# Designing a minibinder for a YchJ-like protein

The target is the YchJ-like middle NTF2-like domain-containing protein from Oxalobacter.

Target sequence: MSKTEQKACPCGNPSYADCCQPYLEGKARPPDAVSLMRSRYTAYVLENEEYLRLTWAEENRPSGVIIEKKQPTKWIGLKILRDQEHEDRATVEFIASYKVNGRMQKLHEISRFVKEGSEWVYFDGTYF

Starting binder sequence: QERAYTRESFVRAVAEFARENPEEFEQFKKDVSESLFTYVNGEPQPVNTMQSFVLFMAFVESLQ

The predicted pose of the binder on its target:
Amino acid sequence: MSKTEQKACPCGNPSYADCCQPYLEGKARPPDAVSLMRSRYTAYVLENEEYLRLTWAEENRPSGVIIEKKQPTKWIGLKILRDQEHEDRATVEFIASYKVNGRMQKLHEISRFVKEGSEWVYFDGTYF
Amino acid sequence: QERAYTRESFVRAVAEFARENPEEFEQFKKDVSESLFTYVNGEPQPVNTMQSFVLFMAFVESLQ
């Protein structure tokens, strides 16, 4: 008999434990670009900078801070619009809703992903 | 018109803003951590992340 409270995943799926948590904890690898993108969004929500850095294509990995804590961003939600995957490359288009300084806004990004070895990593994005 | 920002064009947009709005850019730098910037030839460039982008865009919008 379990009394464990199931926690929704920040990425929008119903269970964090069955969605992003194994990836953020390093217990499994995201099998495709969409699951990687969801896990990276969750990492921004949970301020997990190490995960963001490890899943960033090495040639594009930021040298400075990834998570800004002095001026926080409150991530409100994620909506995936489309995705495409072909061989070792993929794109995911999404809208992230967020709040900064009490104002609601939306980020629209088309993210590119590539494989380094056998693992998907974030390459870069175009913001709108 | 919807504007698209790549890694390079975001950095250029920040540099253009700083040149045209020096007092406002100094305020933005005070609002965020100094580590949000790296320096190339003495000039600050933002770390190009999802969070740096949304923070800069929110700041610019707050000036209108």

All structures here are computed, and every statement about binding is inferred from them rather than measured.

## The binder's loops near target F128 and E68

Step 1 makes the binder mutations A4→T and V32→A, and predicted affinity decreases. Both sit in loops. T4 rests against target F128 as the alanine does, and position 32 only grazes target E68, K70 and Q71 with either side chain. Elsewhere, binder E2 loses target F128, and binder T49 trades target P62 for Y44. These shifts do not single out either mutation, and neither is kept.

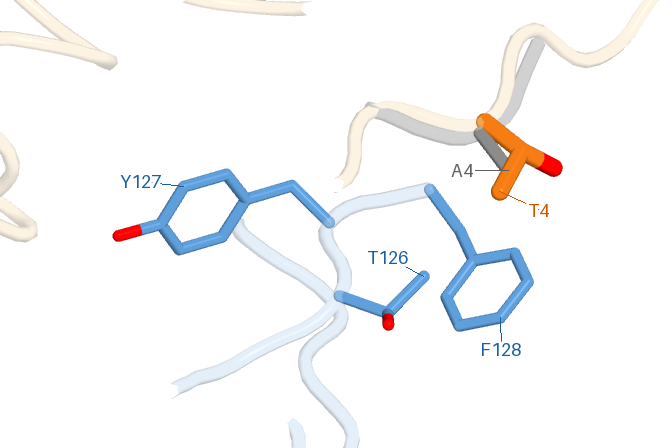
A4→T near target T126, Y127 and F128, with the old side chain in gray, the new one in orange and target residues in blue. Each close-up shows one of several predicted models, with close polar atoms joined by dashes; the text goes by what most predictions agree on, which may be fewer bonds.

Step 2 pairs the loop mutations S33→D and L36→P and is predicted to diminish binding. D33 keeps the backbone hydrogen bond to target E68 but loses serine's side-chain bond and brings a negative charge close to that glutamate. P36 gives up leucine's packing against target V65, while binder T49 loses target P62 and I66. Charge repulsion and lost nonpolar contact may both contribute in this pairing. The starting sequence remains the working design.

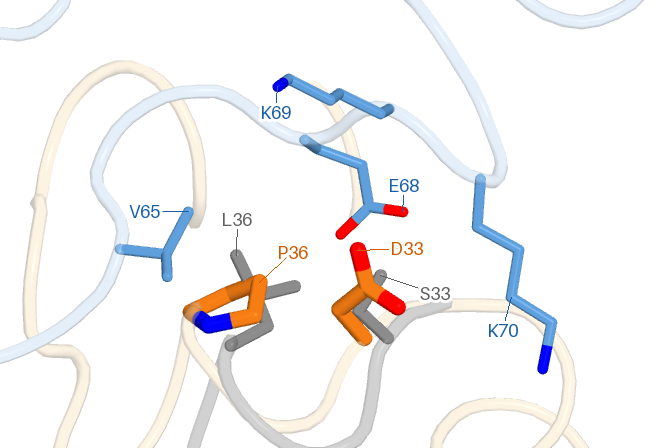
S33→D and L36→P with target V65, E68, K69 and K70.

## Helix 3 and its approach

In step 3, L55→N and A58→F are predicted to diminish binding greatly. In the working design, both helix 3 residues lie against target V100, and L55 also meets target E68 and Q71. The variant cannot be placed reliably on the target, so its contacts are unknown. Asparagine may be too polar to replace leucine, or phenylalanine too bulky to replace alanine. Both are discarded.

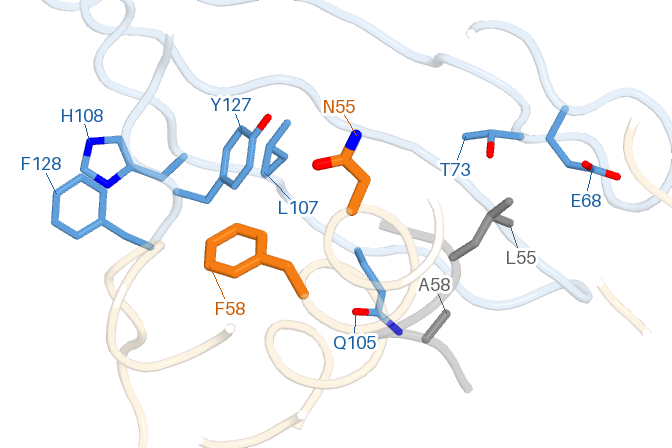
L55→N and A58→F laid onto the earlier design's pose, with target residues including E68, T73, Q105 and L107.

Step 4 introduces T49→P and Q51→N, and predicted affinity decreases sharply. T49, in the loop before helix 3, touches target W56, P62 and I66, whereas proline retains only W56. Q51 lies against target I67, E68 and T73 and hydrogen-bonds to the E68 backbone. Asparagine, one methylene shorter, meets target Y44 instead.

The binder also shifts, losing its S33 hydrogen bonds to target E68 and its E2 contact with target F128. A stiffer loop, a shorter amide or both could be responsible, and neither is adopted.

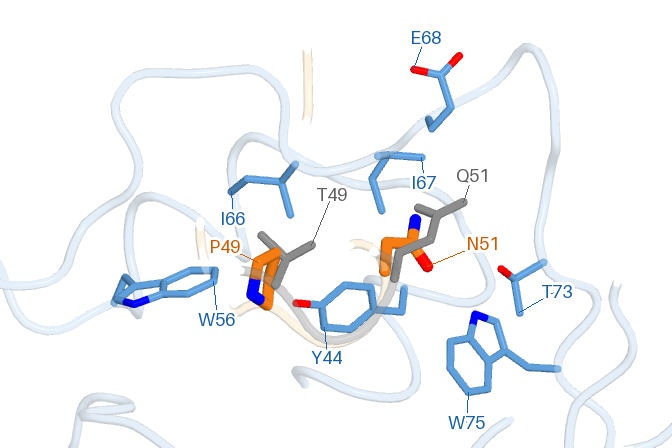
T49→P and Q51→N among target residues including Y44, W56, I66, E68 and T73.

Step 5 makes V54→A alone, with a large decrease in predicted affinity. The valine projects from helix 3 into a hydrophobic patch formed by target W75, Y98 and L107. The alanine variant has no dependable modelled position, which suggests that this working design relies on the surface supplied by valine's two extra methyl groups. V54 stays.

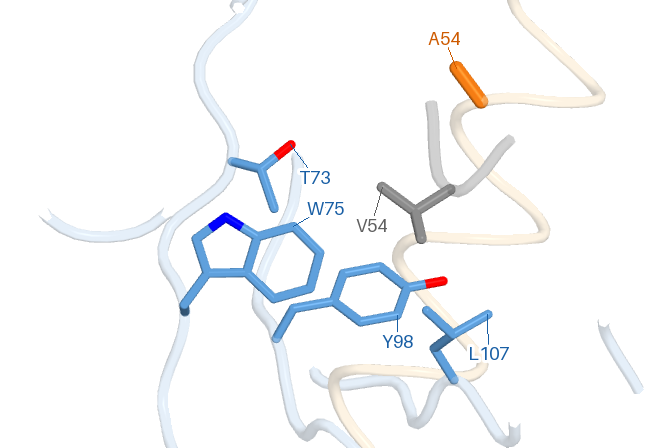
V54→A laid onto the earlier design's pose, with target T73, W75, Y98 and L107.

Step 6 combines L55→F and S62→G, which are predicted to diminish binding severely. Again the variant's placement is too uncertain to give contacts. A rigid aromatic ring may fit poorly where leucine meets target E68, Q71 and V100. S62 only brushes target R103, but glycine could loosen helix 3. The two effects cannot be separated, and the working design is unchanged.

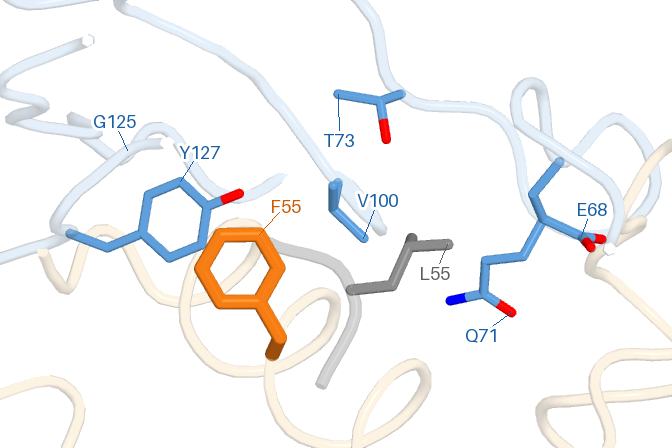
L55→F laid onto the earlier design's pose, with target residues including E68, Q71, T73 and V100.

## The loops facing target V65 and Y127

Step 7 combines S33→D and T49→S, which are predicted to boost binding. D33 keeps the backbone hydrogen bond to target E68, loses the side-chain bond and now rests against target V65. The close approach of like charges seen in step 2 is absent. S49 gives up threonine's packing with target W56, P62 and I66, but its backbone hydrogen-bonds to target Y127, as does that of binder M50.

Binder V32 and V47 also gain packing, while E2 and S35 lose some. The smaller, unbranched serine may let the loop settle toward Y127, although neither mutation is tested alone. Both enter the working design.

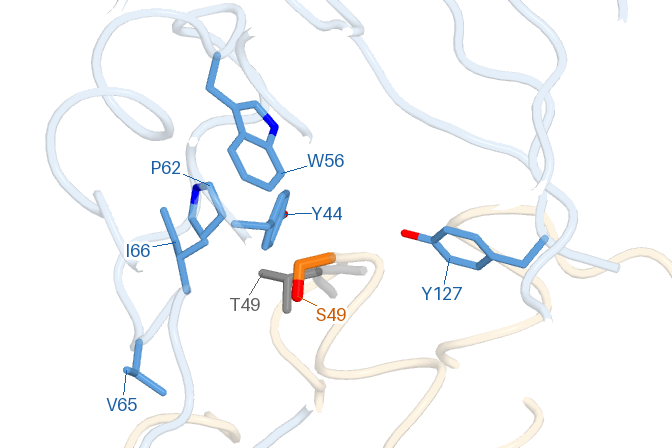
T49→S with target Y44, W56, P62, V65, I66 and Y127.

With N48→Y in step 8, predicted affinity increases. The asparagine in this loop hydrogen-bonds to target Y127. Tyrosine instead lies against target G125 and Y127 and hydrogen-bonds to the G125 backbone. Glycine leaves its backbone accessible, which plausibly suits a broad ring tipped with a hydroxyl.

Nearby, binder S49 gains packing with target W56, and binder M50 with target Y127. Binder V32 adds a backbone hydrogen bond to target K70. These gains appear to outweigh the losses, which include a hydrogen bond from binder R7 to target N60. Y48 is carried forward with D33 and S49.

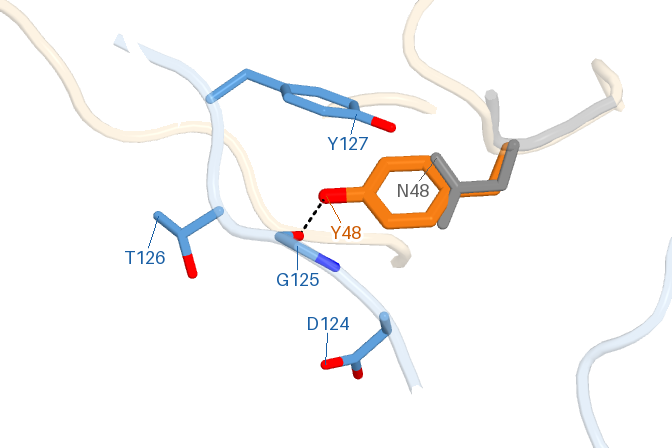
N48→Y beside target D124, G125, T126 and Y127.

## The binder's N-terminus and outlying positions

Step 9 reverses two charges with E2→K and R12→E, and predicted affinity stays about the same. Position 2 only skims target F128 before and after, and position 12, in helix 1, has no lasting contact with the target. The bond from binder V32 to target K70 disappears at no evident cost. Neither mutation is retained.

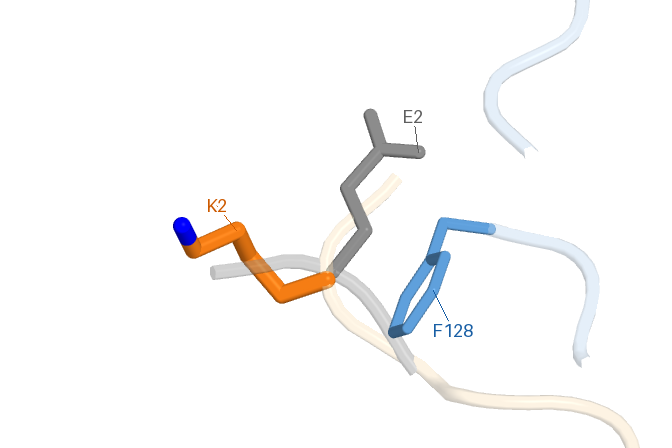
E2→K near target F128.

In step 10, Q1→M and R3→E are predicted to diminish binding. Position 1 loses its faint contact with target F128, while position 3 stays at the fringe of target Y127 and F128. Farther away, hydrogen bonds are lost from binder V32 to target K70, from the binder S35 side chain to the target V65 backbone, and from binder S49 to target Y127. The effect may therefore be indirect. The working design keeps Q1 and R3.

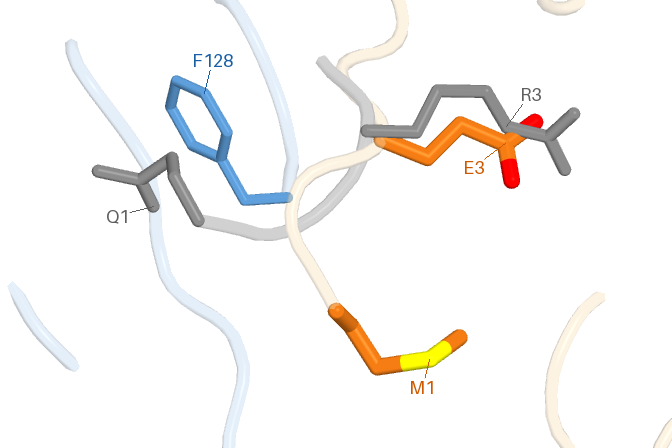
Q1→M and R3→E with target F128.

Step 11 makes N21→H and S52→A, leaving predicted binding essentially unchanged. Neither loop position 21 nor helix 3 position 52 engages the target steadily with either side chain. Binder E2 gains a hydrogen bond to target H108, and binder V32 loses its bond to target K70. The pair is set aside.

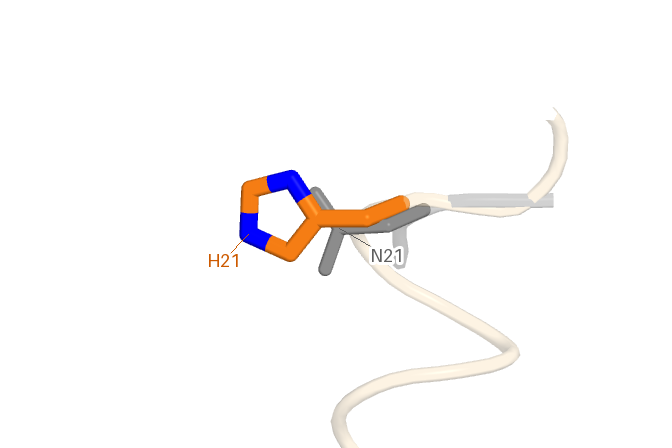
N21→H, with no target residue close enough to be drawn.

Step 12 tests N21→H alone, and predicted affinity again holds level. Neither asparagine nor histidine makes a persistent target contact. Read alongside step 11, this suggests that each of those mutations is roughly neutral by itself. N21 stays.

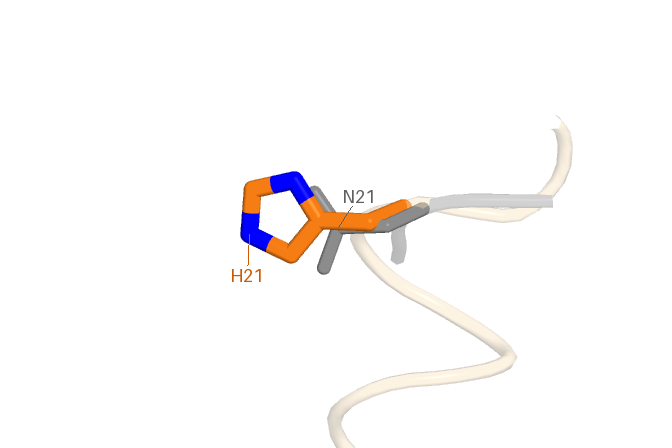
N21→H as a single mutation, with no target residue within drawing range.

## The loop over target P62 to I66

Step 13, V47→T, is predicted to diminish binding. Valine sits against target P62 and G64. Threonine, similar in shape but polar, touches target P62, V65 and I66 and hydrogen-bonds to the V65 backbone. Binder R7 and Q51 gain contacts too.

However, binder D33 and L36 lose their packing against target V65, and the binder S35 side chain loses its hydrogen bond to that residue's backbone. Threonine seems to compete with another binder loop for the same site, so its new bond may cost more than it supplies. V47 is retained.

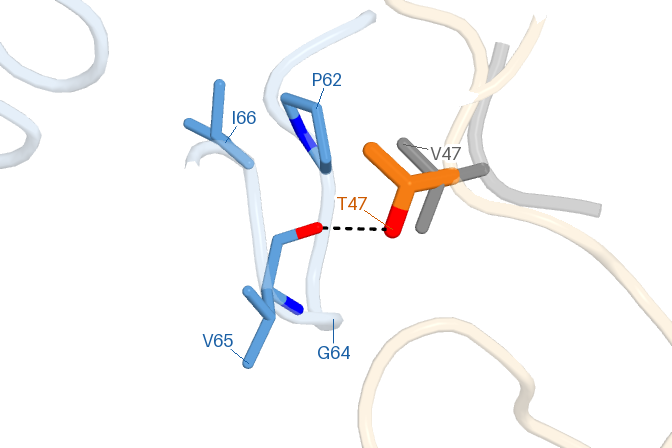
V47→T with target P62, G64, V65 and I66.

## The N-terminal region and the face of helix 3

Step 14 isolates E2→K, with no appreciable change in predicted affinity. Where glutamate only grazes target F128, lysine settles against it and hydrogen-bonds to target H108. Meanwhile, binder V32 loses its bond to target K70. Contacts made by a flexible side chain near a chain end may be worth little, and the mutation is not kept.

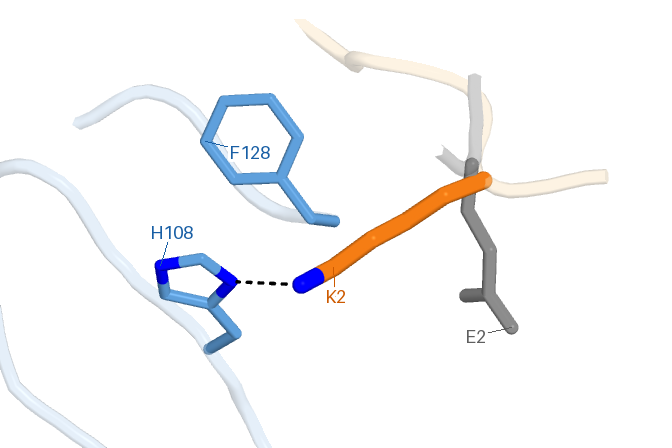
E2→K with target H108 and F128.

Step 15 applies V54→A to the present working design, and predicted affinity is about the same. Alanine still touches target W75 and Y98, loses L107 and adds a backbone hydrogen bond to Y98. Binder E61 gains packing with target Q105, while binder V32 loses contacts with target E68 and K70, and binder M50 no longer lies against target Y127.

The same mutation carries a large predicted penalty in step 5. The backgrounds differ only by D33, Y48 and S49, so these residues together may hold the binder well enough to tolerate a smaller side chain. With no predicted gain, V54 stays.

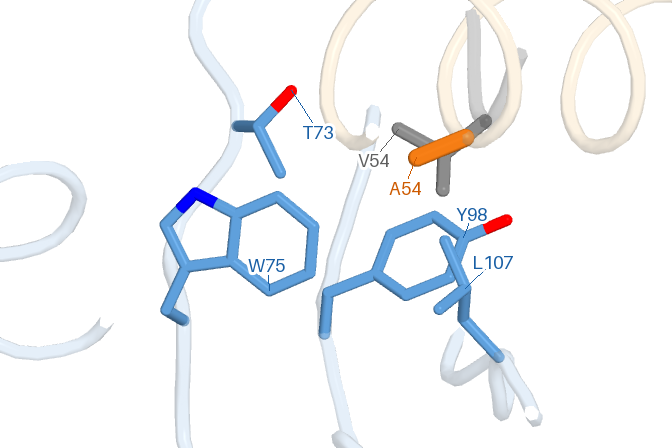
V54→A with target T73, W75, Y98 and L107.

Step 16 introduces R3→F and R7→S, and predicted affinity decreases greatly. Position 3 remains in marginal contact with target Y127 and F128, and position 7, in helix 1, loses a faint contact with target N60. Binder M50 loses its packing with target Y127, but that also happens without penalty in step 15. The contacts do not explain so large an effect. Both mutations are dropped.

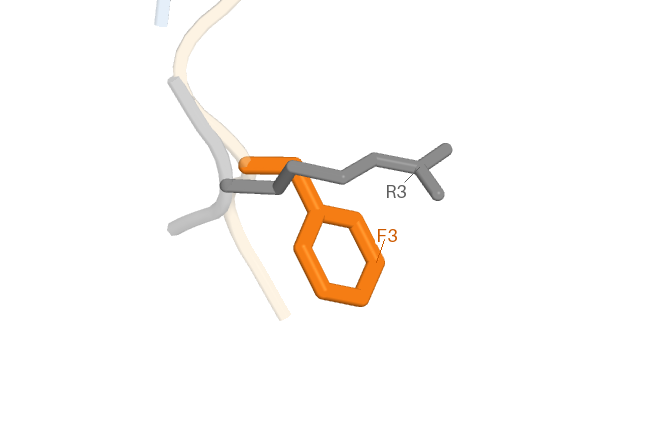
R3→F, with no target residue near enough to be drawn.

## The whole interface

The best design overall is the one from step 8, carrying S33→D, N48→Y and T49→S. Its predicted affinity is far higher than that of the start, and its interface is modelled with confidence.

Final binder sequence: QERAYTRESFVRAVAEFARENPEEFEQFKKDVDESLFTYVNGEPQPVYSMQSFVLFMAFVESLQ

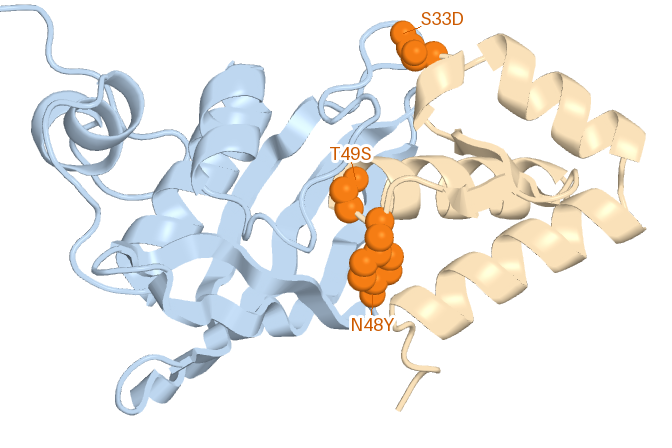
The final complex, with the target in pale blue, the binder in pale orange and the side chains that differ from the start as orange spheres.

The predictions favor a hydrophobic face on helix 3. Binder M50, F53 and V54 together cover target Y44, W75, Y98, L107 and Y127, while binder L55 and the small A58 meet target V100. Long polar side chains flank this face, with binder Q51 hydrogen-bonding to target E68 and T73, and binder E61 to target Q105.

In the binder's loops, the predictions favor tyrosine at 48 against target G125 and Y127, serine at 49 together with aspartate at 33, and nonpolar valine at 47. This arrangement leaves target V65 to binder D33, S35 and L36. Near the N-terminus, binder Y5 pairs backbone to backbone with target Y127.

The predictions disfavor threonine at 47 and, without the three loop mutations, alanine at 54. They also disfavor several changes seen only in pairs: proline at 36 or 49, a shorter amide at 51, replacement of L55 alongside a bulky residue at 58 or glycine at 62, threonine at 4 with alanine at 32, and both pairs that remove R3. The substitutions tried at binder positions 2, 12, 21 and 52 make little difference to predicted binding.